Substitutions in a nanobody designed against a Rathayibacter cupin

The target is a ChrR-like cupin domain-containing protein from Rathayibacter.

Target sequence: MLNQSEHSVPVLFRTLANGGFGESALTFEPLTSDGRSGVEIHRLYTAAETGGSAAAVVRYLPGATAKTHRHTGHELIYVVSGELETEAGRHPAGSLLSLSPDSVHTPRSPLGCLALVVWEKAVQPL

Starting nanobody, numbered sequentially: DVQLQESGGGLVQAGGSLRLSCAASGSINSNTVLGWWRQAPGKEREFVARIDMGGTPFLADSVKGRFTISIDSAENTLALQMNRLKPEDTAVYYCFAQSLRFYWGQGTQVTVSS

Predicted complex (target, then binder):
């Protein structure tokens, strides 16, 4: 789905047998929308490409914050490393969150985290 | 993998200064962010400061103006200069590295007496 033209499977990162990570194709850029501080993003696919849905790897640097926000579609968050805080508590690596449409949350990560985020309906910047 | 070793903790009088150091080795690249967090007895872990490999710092509001974070990128050595220390700064201080995952050291105790 993500890479179709060269018949290869692009690898963004992988866990090595010793528990570390190999080389990464991730390139983070600041994500400052919605009052975010210390949040970075590597976009996988965007609403412009799909007509609505988007996915990204999001990095919360330690001390990162975001304003309370709402999405109109479903949202999945898989915590790859570190810890994400929501109103439902603390979610360490290996946690998978499934957020219902129109849910309201204020994500925080005082200790930092890396997460895979999938949006059914991502808002396009104007 | 990243290996981290803190040093420089100790006992100091309120108003005094300490300099913490962290030696970092292993898989460090331009996406790595280094920093410090701390945990006082009976309290949650607290972010203190971070710095990217380009040298851009970010400090928690509780320590701004008193603490300075720096990195010697040639030696992968992280420092936290702590000035005007207060009893509430008493904690175990942990150096961290964030890349695709988190790494942290064993911690170094800082105790600030009045």
């Amino acid at each position: 789905m993500l890479n179709q033209s060269e018949h290869s499977v692009p690898v963004l990162f992988r866990t090595l047998a010793n528990g570390g990570f190999g080389e990464s194709a991730l390139t983070f850029e600041p994500l400052t929308s919605d009052g975010r501080s210390g949040v970075e993003i590597h976009r996988l696919y965007t609403a412009a490409e799909t007509g609505g849905s988007a996915a990204a790897v999001v990095r919360y640097l330690p001390g990162a914050t975001a304003k309370t926000h709402r999405h109109t579609g479903h949202e999945l968050i898989y915590v790859v490393s570190g810890e994400l805080e929501t109103e439902a508590g603390r979610h360490p690596a290996g946690s998978l969150l499934s957020l219902s449409p129109d849910s309201v949350h204020t994500p925080r990560s005082p200790l930092g985290c890396l997460a895979l985020v999938v949006w059914e309906k991502a808002v396009q910047p104007l | 993998d990243v290996q981290l070793q803190e040093s420089g903790g100790g006992l100091v009088q309120a108003g005094g200064s300490l300099r913490l150091s962290c030696a970092a080795s292993g898989s460090i690249n331009s996406n790595t962010v280094l920093g410090w967090w701390r945990q006082a007895p009976g309290k949650e872990r607290e972010f203190v400061a971070r710095i990217d490999m380009g040298g851009t710092p970010f400090l928690a509001d509780s320590v701004k103006g008193r603490f300075t974070i720096s990195i010697d990128s040639a030696e992968n050595t992280l420092a936290l200069q702590m000035n005007r220390l207060k009893p509430e700064d008493t904690a175990v201080y942990y150096c961290f590295a964030q890349s695709l995952r988190f790494y942290w050291g064993q911690g170094t105790q800082v105790t600030v007496s009045s």

All structures and binding effects described here are computed, not measured.

With L100E in CDR3, the binder is predicted to bind less well than the starting design, which remains the baseline. Leu100 rests against the target's Phe13, Phe21, Ser24 and Leu114. Glutamate keeps the backbone hydrogen bond to target Ser81 and adds a bond to Ser24, but gives up the packing. A charge probably suits this largely hydrophobic pocket poorly.

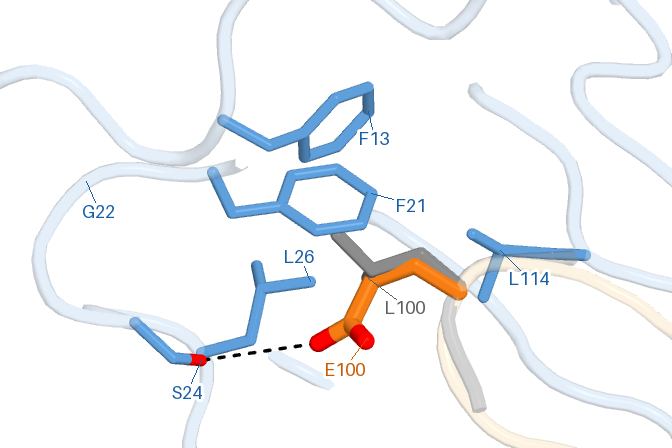
L100E, with the old side chain gray, the new one orange, and target residues including Phe13, Phe21 and Leu114 blue. Dashes in these pictures mark polar contacts in a single prediction; the text follows the consensus of the predictions, so the two can differ.

The likely effect of Q98F and S99F together is stronger predicted binding. Phe98 gives up glutamine's hydrogen bond to the target's Tyr60 backbone but extends its packing from Arg59 and Leu61 to Pro62 and Cys113. Ser99 only grazed the target, whereas Phe99 meets Phe21, Ser24 and Phe28 and bonds through its backbone to Arg59. Either ring may help by burying nonpolar surface. Both enter the baseline.

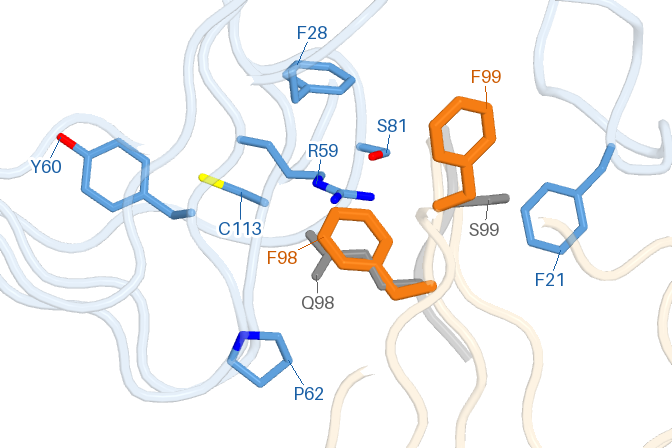
Q98F and S99F near target Phe21, Phe28, Arg59, Pro62 and Cys113.

Combining N31S in CDR1 with F102V in CDR3 seems to help modelled binding, and both are carried forward. Ser31 preserves the backbone hydrogen bond to target Arg59. Valine relinquishes Phe102's packing on target Pro62, Gly82 and Gly112, while the binder's Phe98 now reaches Gly112. The smaller residue may leave that ring more room, although neither substitution is isolated.

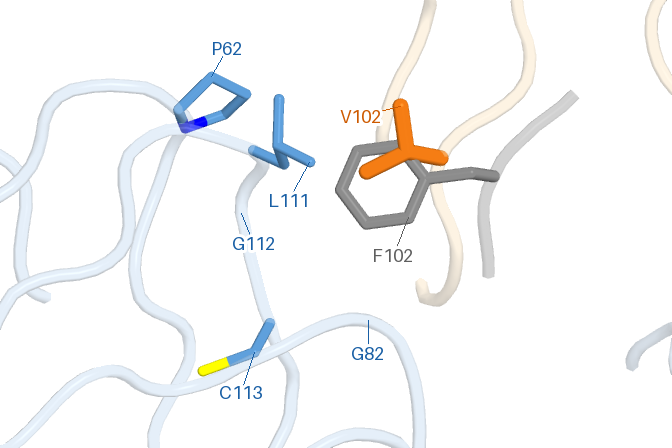
F102V beside target Pro62, Gly82, Leu111 and Gly112.

F98T is predicted to bind more loosely than the baseline and is dropped. Phe98 lies against the target's Arg59, Leu61, Pro62, Gly112 and Cys113, whereas threonine only brushes the first three. It appears too short to cover this patch, and new contacts from the binder's Arg50 and Phe58 to target Ser37 do not compensate.

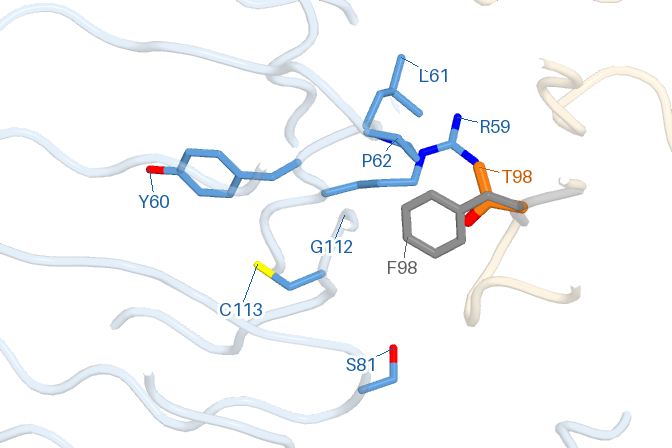
F98T with target Arg59, Leu61, Pro62, Gly112 and Cys113.

The variant carrying F98S and R101N underperforms the baseline in the predictions, and its pose shifts. Asn101 reproduces arginine's hydrogen bond to the target's Gly19 backbone and its contact with Phe21. Ser98 makes a backbone bond to target Arg59 but packs only against Pro62, so the missing ring is the likelier cause.

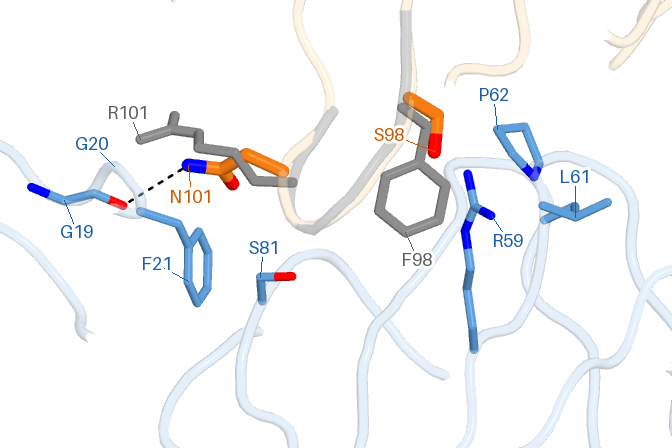
F98S and R101N near target Gly19, Phe21, Arg59 and Pro62.

With F96L and F98L in place, the binder is expected to bind far worse, and no reliable pose emerges. In the baseline, both CDR3 rings touch target Pro62. Aromatic faces pack well against proline, and removing both may undermine the site, but there are no dependable new contacts to confirm this.

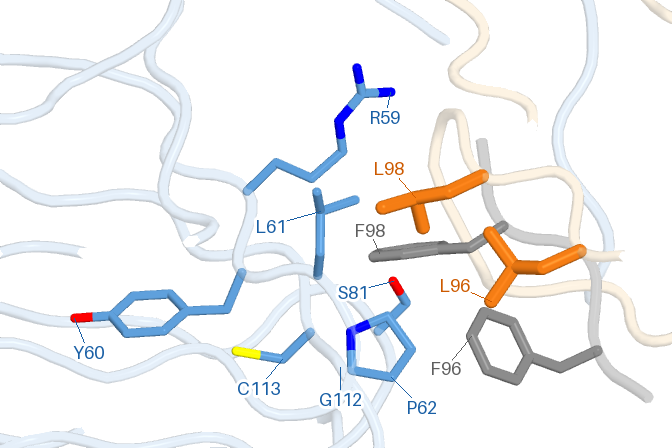
F96L and F98L near target Leu61, Pro62 and Cys113.

Y103K leaves predicted binding neither stronger nor weaker and is not adopted. Tyr103, at the end of CDR3, only skims target Gly20. Lysine lies against target Phe21, and the binder's Asp1 and Ser27 gain hydrogen bonds to Asn18. These additions bring no evident benefit.

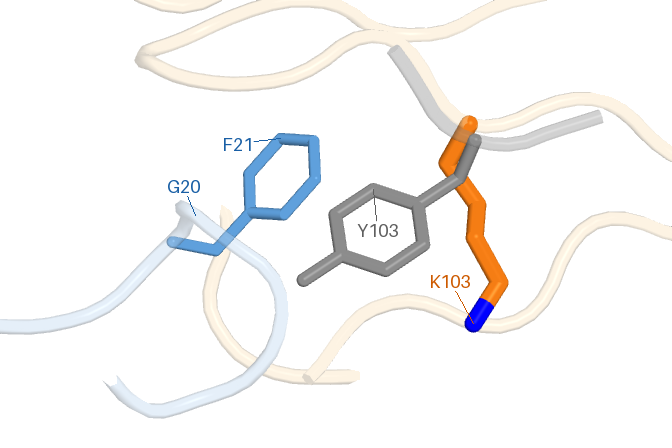
Y103K beside target Gly20 and Phe21.

F99R with Y103F seems neutral for modelled binding, so the baseline stands. Arg99 keeps the backbone bond to target Arg59 and trades packing on Ser24 for hydrogen bonds to the backbone of Phe21 and Gly22. Phe103 makes no consistent contact. A long polar side chain may therefore stand in for the ring at position 99, at least in this pairing.

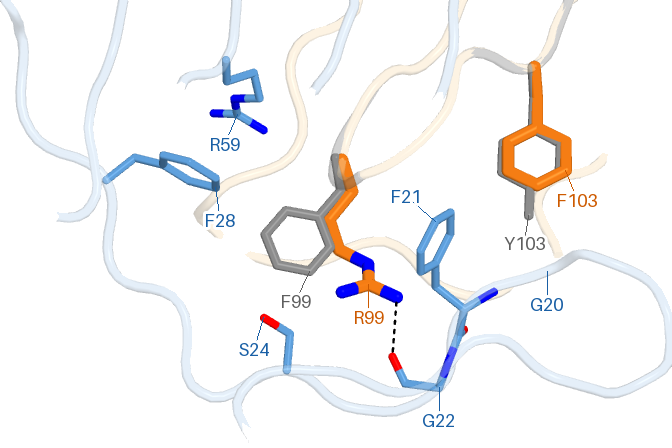
F99R and Y103F near target Gly20, Phe21, Gly22 and Ser24.

R50G with L100M is predicted to be much looser than the baseline and yields no trustworthy pose. Arg50, in CDR2, normally lies against target Leu61 and hydrogen-bonds to the Pro62 backbone, which glycine has no side chain to do. Methionine stays hydrophobic but is more flexible than leucine. Their separate costs are unknown.

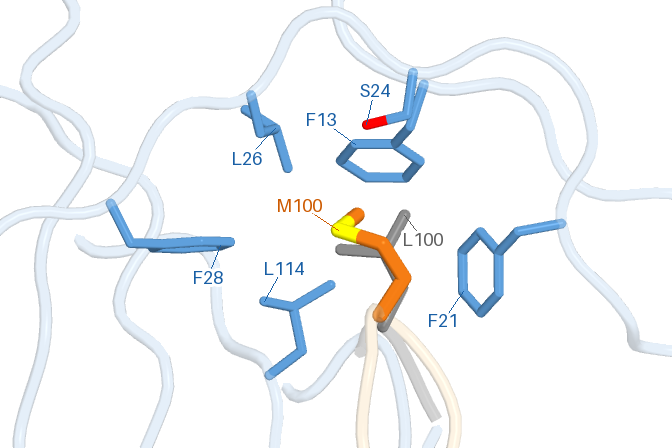
L100M, overlaid on the earlier design's pose, among target Phe13, Phe21, Phe28 and Leu114.

The variant with F98L and V102F falls far below the baseline in the predictions. Leu98 keeps only target Arg59 and Leu61, losing Pro62, Gly112 and Cys113. The restored Phe102 covers target Pro62, Gly82, Leu111 and Gly112, yet a ring there evidently does not replace one at position 98.

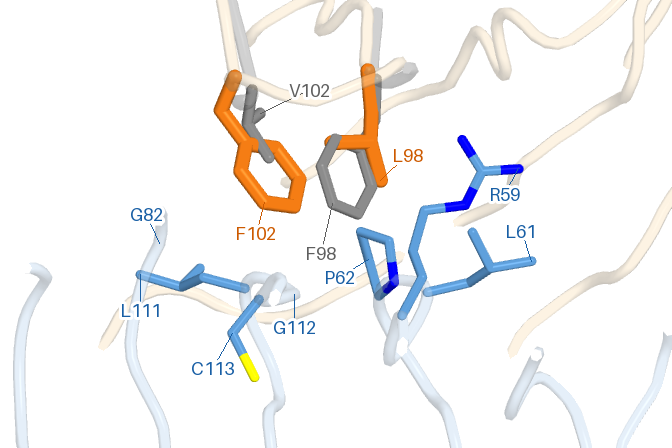
F98L and V102F near target Leu61, Pro62, Leu111 and Gly112.

With F58P and L100F, the binder is expected to bind much less well. Position 58 in CDR2 loses only a marginal contact with target Ser37. Phe100 still occupies the target's Phe13, Phe21 and Leu114 pocket, exchanging Phe28 for Ser24 and Leu26. The contacts do not explain so large a drop; proline may strain CDR2, or the ring may crowd the pocket.

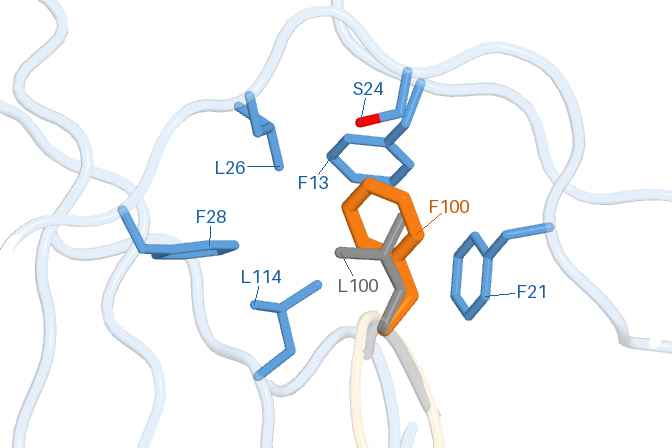
L100F among target Phe13, Phe21, Leu26, Phe28 and Leu114.

The likely effect of F96L with L100Y is weaker computed binding. Leu96 still touches target Pro62, but Tyr100 packs on Phe21 and Ser81 and loses Phe13, Phe28 and Leu114. The pose shifts, and the binder's framework residues Arg45 and Phe47 leave target Leu111 and Pro62, respectively. Tyrosine may be too large and polar for the pocket, though F96L could contribute.

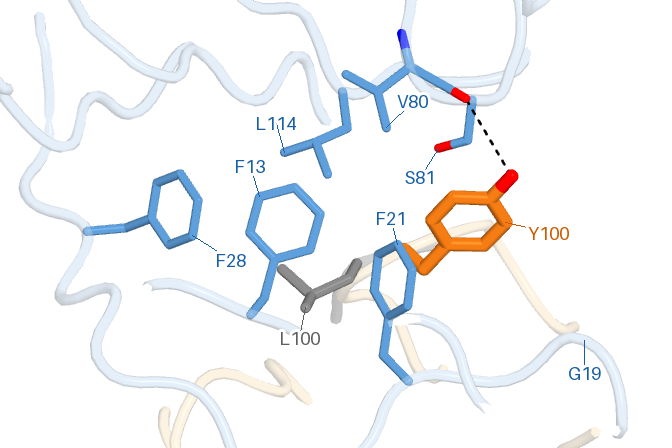
L100Y near target Phe13, Phe21, Ser81 and Leu114.

Pairing F99S with L100N seems to hurt predicted binding. The backbone bonds to target Arg59 and Ser81 survive, but Ser99 loses the packing on Ser24, and Asn100 retains only Phe21 from the pocket. Asparagine is close to leucine in size, which suggests that hydrophobic character matters here.

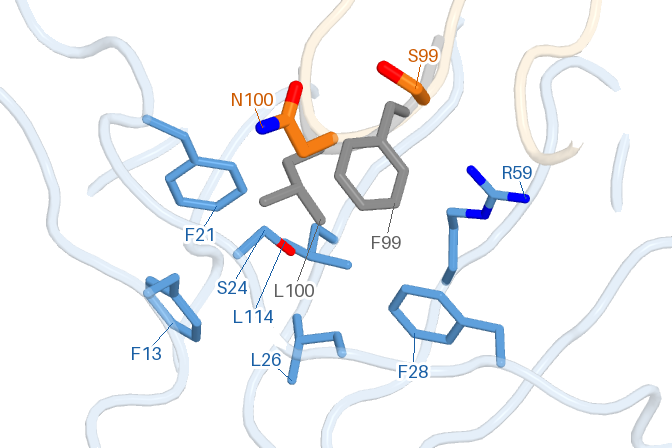
F99S and L100N near target Phe13, Phe21, Ser24 and Leu114.

F98L alone is probably looser than the baseline, according to the predictions. Leucine covers target Arg59, Leu61 and Pro62 but misses Gly112 and Cys113, so hydrophobicity without the ring's reach appears insufficient. The loss is smaller than when F96L or V102F accompanies it, implying that each adds a cost in that setting.

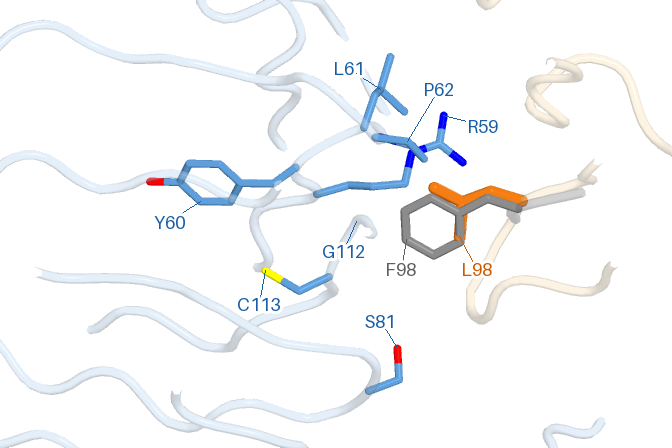
F98L with target Arg59, Leu61, Pro62, Gly112 and Cys113.

The variant combining F96R and F98Q greatly underperforms the baseline in computed binding and has no credible pose. Both rings on target Pro62 give way to polar side chains, one of them charged. As with the double leucine variant, loss of this aromatic cover is a plausible cause.

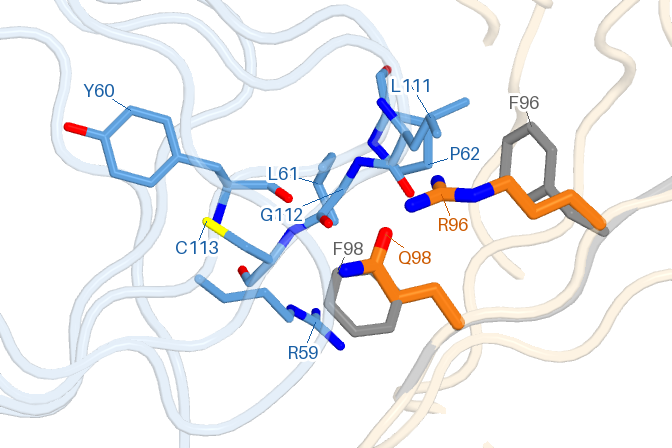
F96R and F98Q, overlaid on the earlier design's pose, near target Leu61, Pro62 and Cys113.

With Y103I in place, the binder is predicted to bind better, and this becomes the baseline. Isoleucine replaces a glancing contact with target Gly20 by packing on Phe21. The binder's Thr32 also gains Phe21, while its Asp1 and Arg101 gain target Asn18 and Ser81, respectively. Lysine reached Phe21 without benefit, so a compact, uncharged side chain may be what helps.

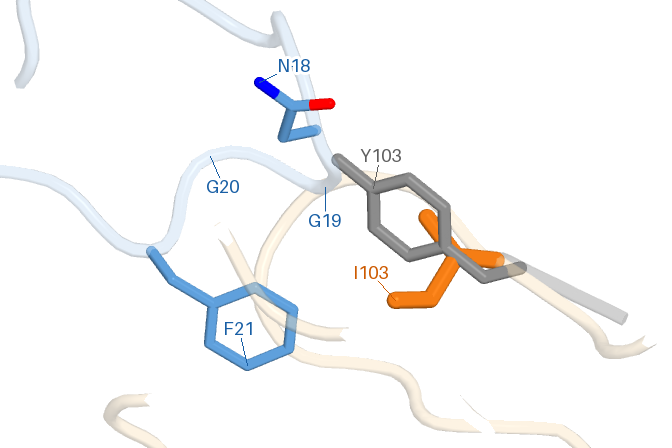
Y103I beside target Asn18, Gly20 and Phe21.

F99S on its own is expected to weaken binding and is not kept. In this baseline, Phe99 spans the target's Gly20, Phe21, Ser24 and Phe28. Serine keeps Phe21 and the backbone bond to Arg59, and adds a hydrogen bond to the Gly20 backbone. It no longer reaches Ser24 or Phe28, which suggests it is too small.

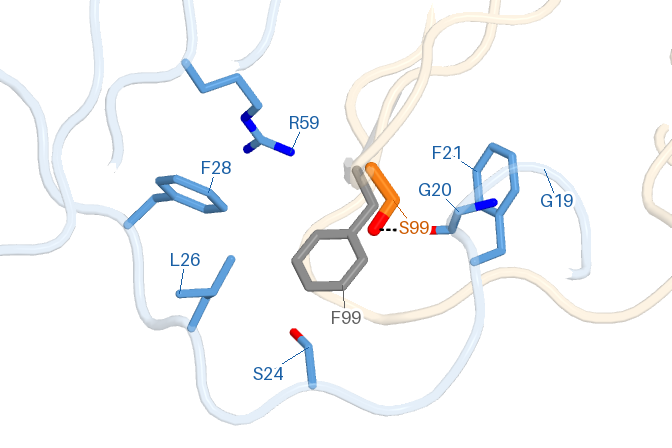
F99S near target Gly20, Phe21, Ser24 and Phe28.

F98I with F99V seems to hurt modelled binding severely. Ile98 loses target Gly112 and Cys113 and the backbone bond to Arg59, while Val99 keeps only its own backbone bond to that residue. The binder's Val2 and Thr32 also leave target Phe21. Both new side chains are hydrophobic, but probably too short to replace the rings.

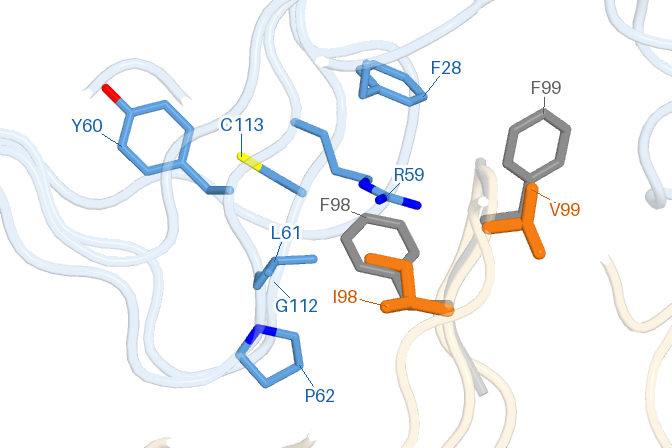
F98I and F99V near target Phe28, Arg59, Pro62 and Cys113.

The best design carries N31S, Q98F, S99F, F102V and Y103I. It is predicted to bind far better than the starting nanobody, with a confidently modelled interface.

Final sequence: DVQLQESGGGLVQAGGSLRLSCAASGSINSSTVLGWWRQAPGKEREFVARIDMGGTPFLADSVKGRFTISIDSAENTLALQMNRLKPEDTAVYYCFAFFLRVIWGQGTQVTVSS

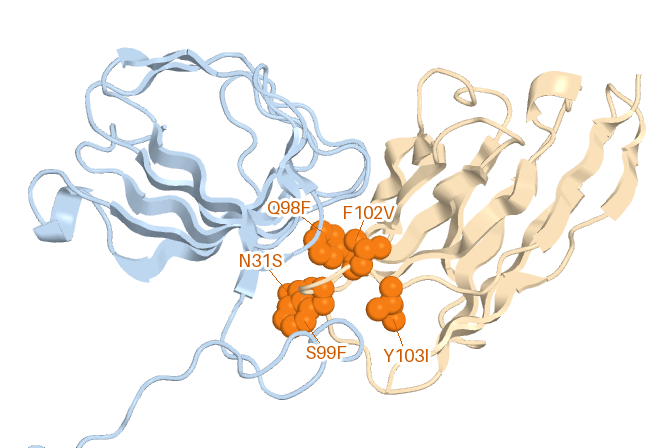
The final complex, with the target pale blue, the binder pale orange and side chains that differ from the start as orange spheres.

The predictions favor a CDR3 that covers two largely nonpolar patches of the target. At the patch formed by Leu61, Pro62, Gly112 and Cys113, binder position 98 does best as phenylalanine, with Phe96 alongside and, less certainly, a small residue such as valine at 102. At the patch around target Phe13, Phe21, Phe28 and Leu114, leucine is favored at binder position 100 and isoleucine at 103. Position 99 appears to need a large side chain: phenylalanine serves, and arginine may be tolerated.

Backbone hydrogen bonds to target Gly19, Arg59 and Ser81 anchor the loop in the model. The binder's Arg50 on target Leu61 and Pro62 is worth preserving, although it is never changed alone. Framework contacts with target Pro62, Arg90 and Leu111 complete the interface but are untested. The predictions disfavor smaller or polar residues at binder position 98, small residues at 99, polar or charged residues at 100, and removing the rings at 96 and 98 together. Aromatic residues at 100 also fare poorly, though only in combination with other substitutions.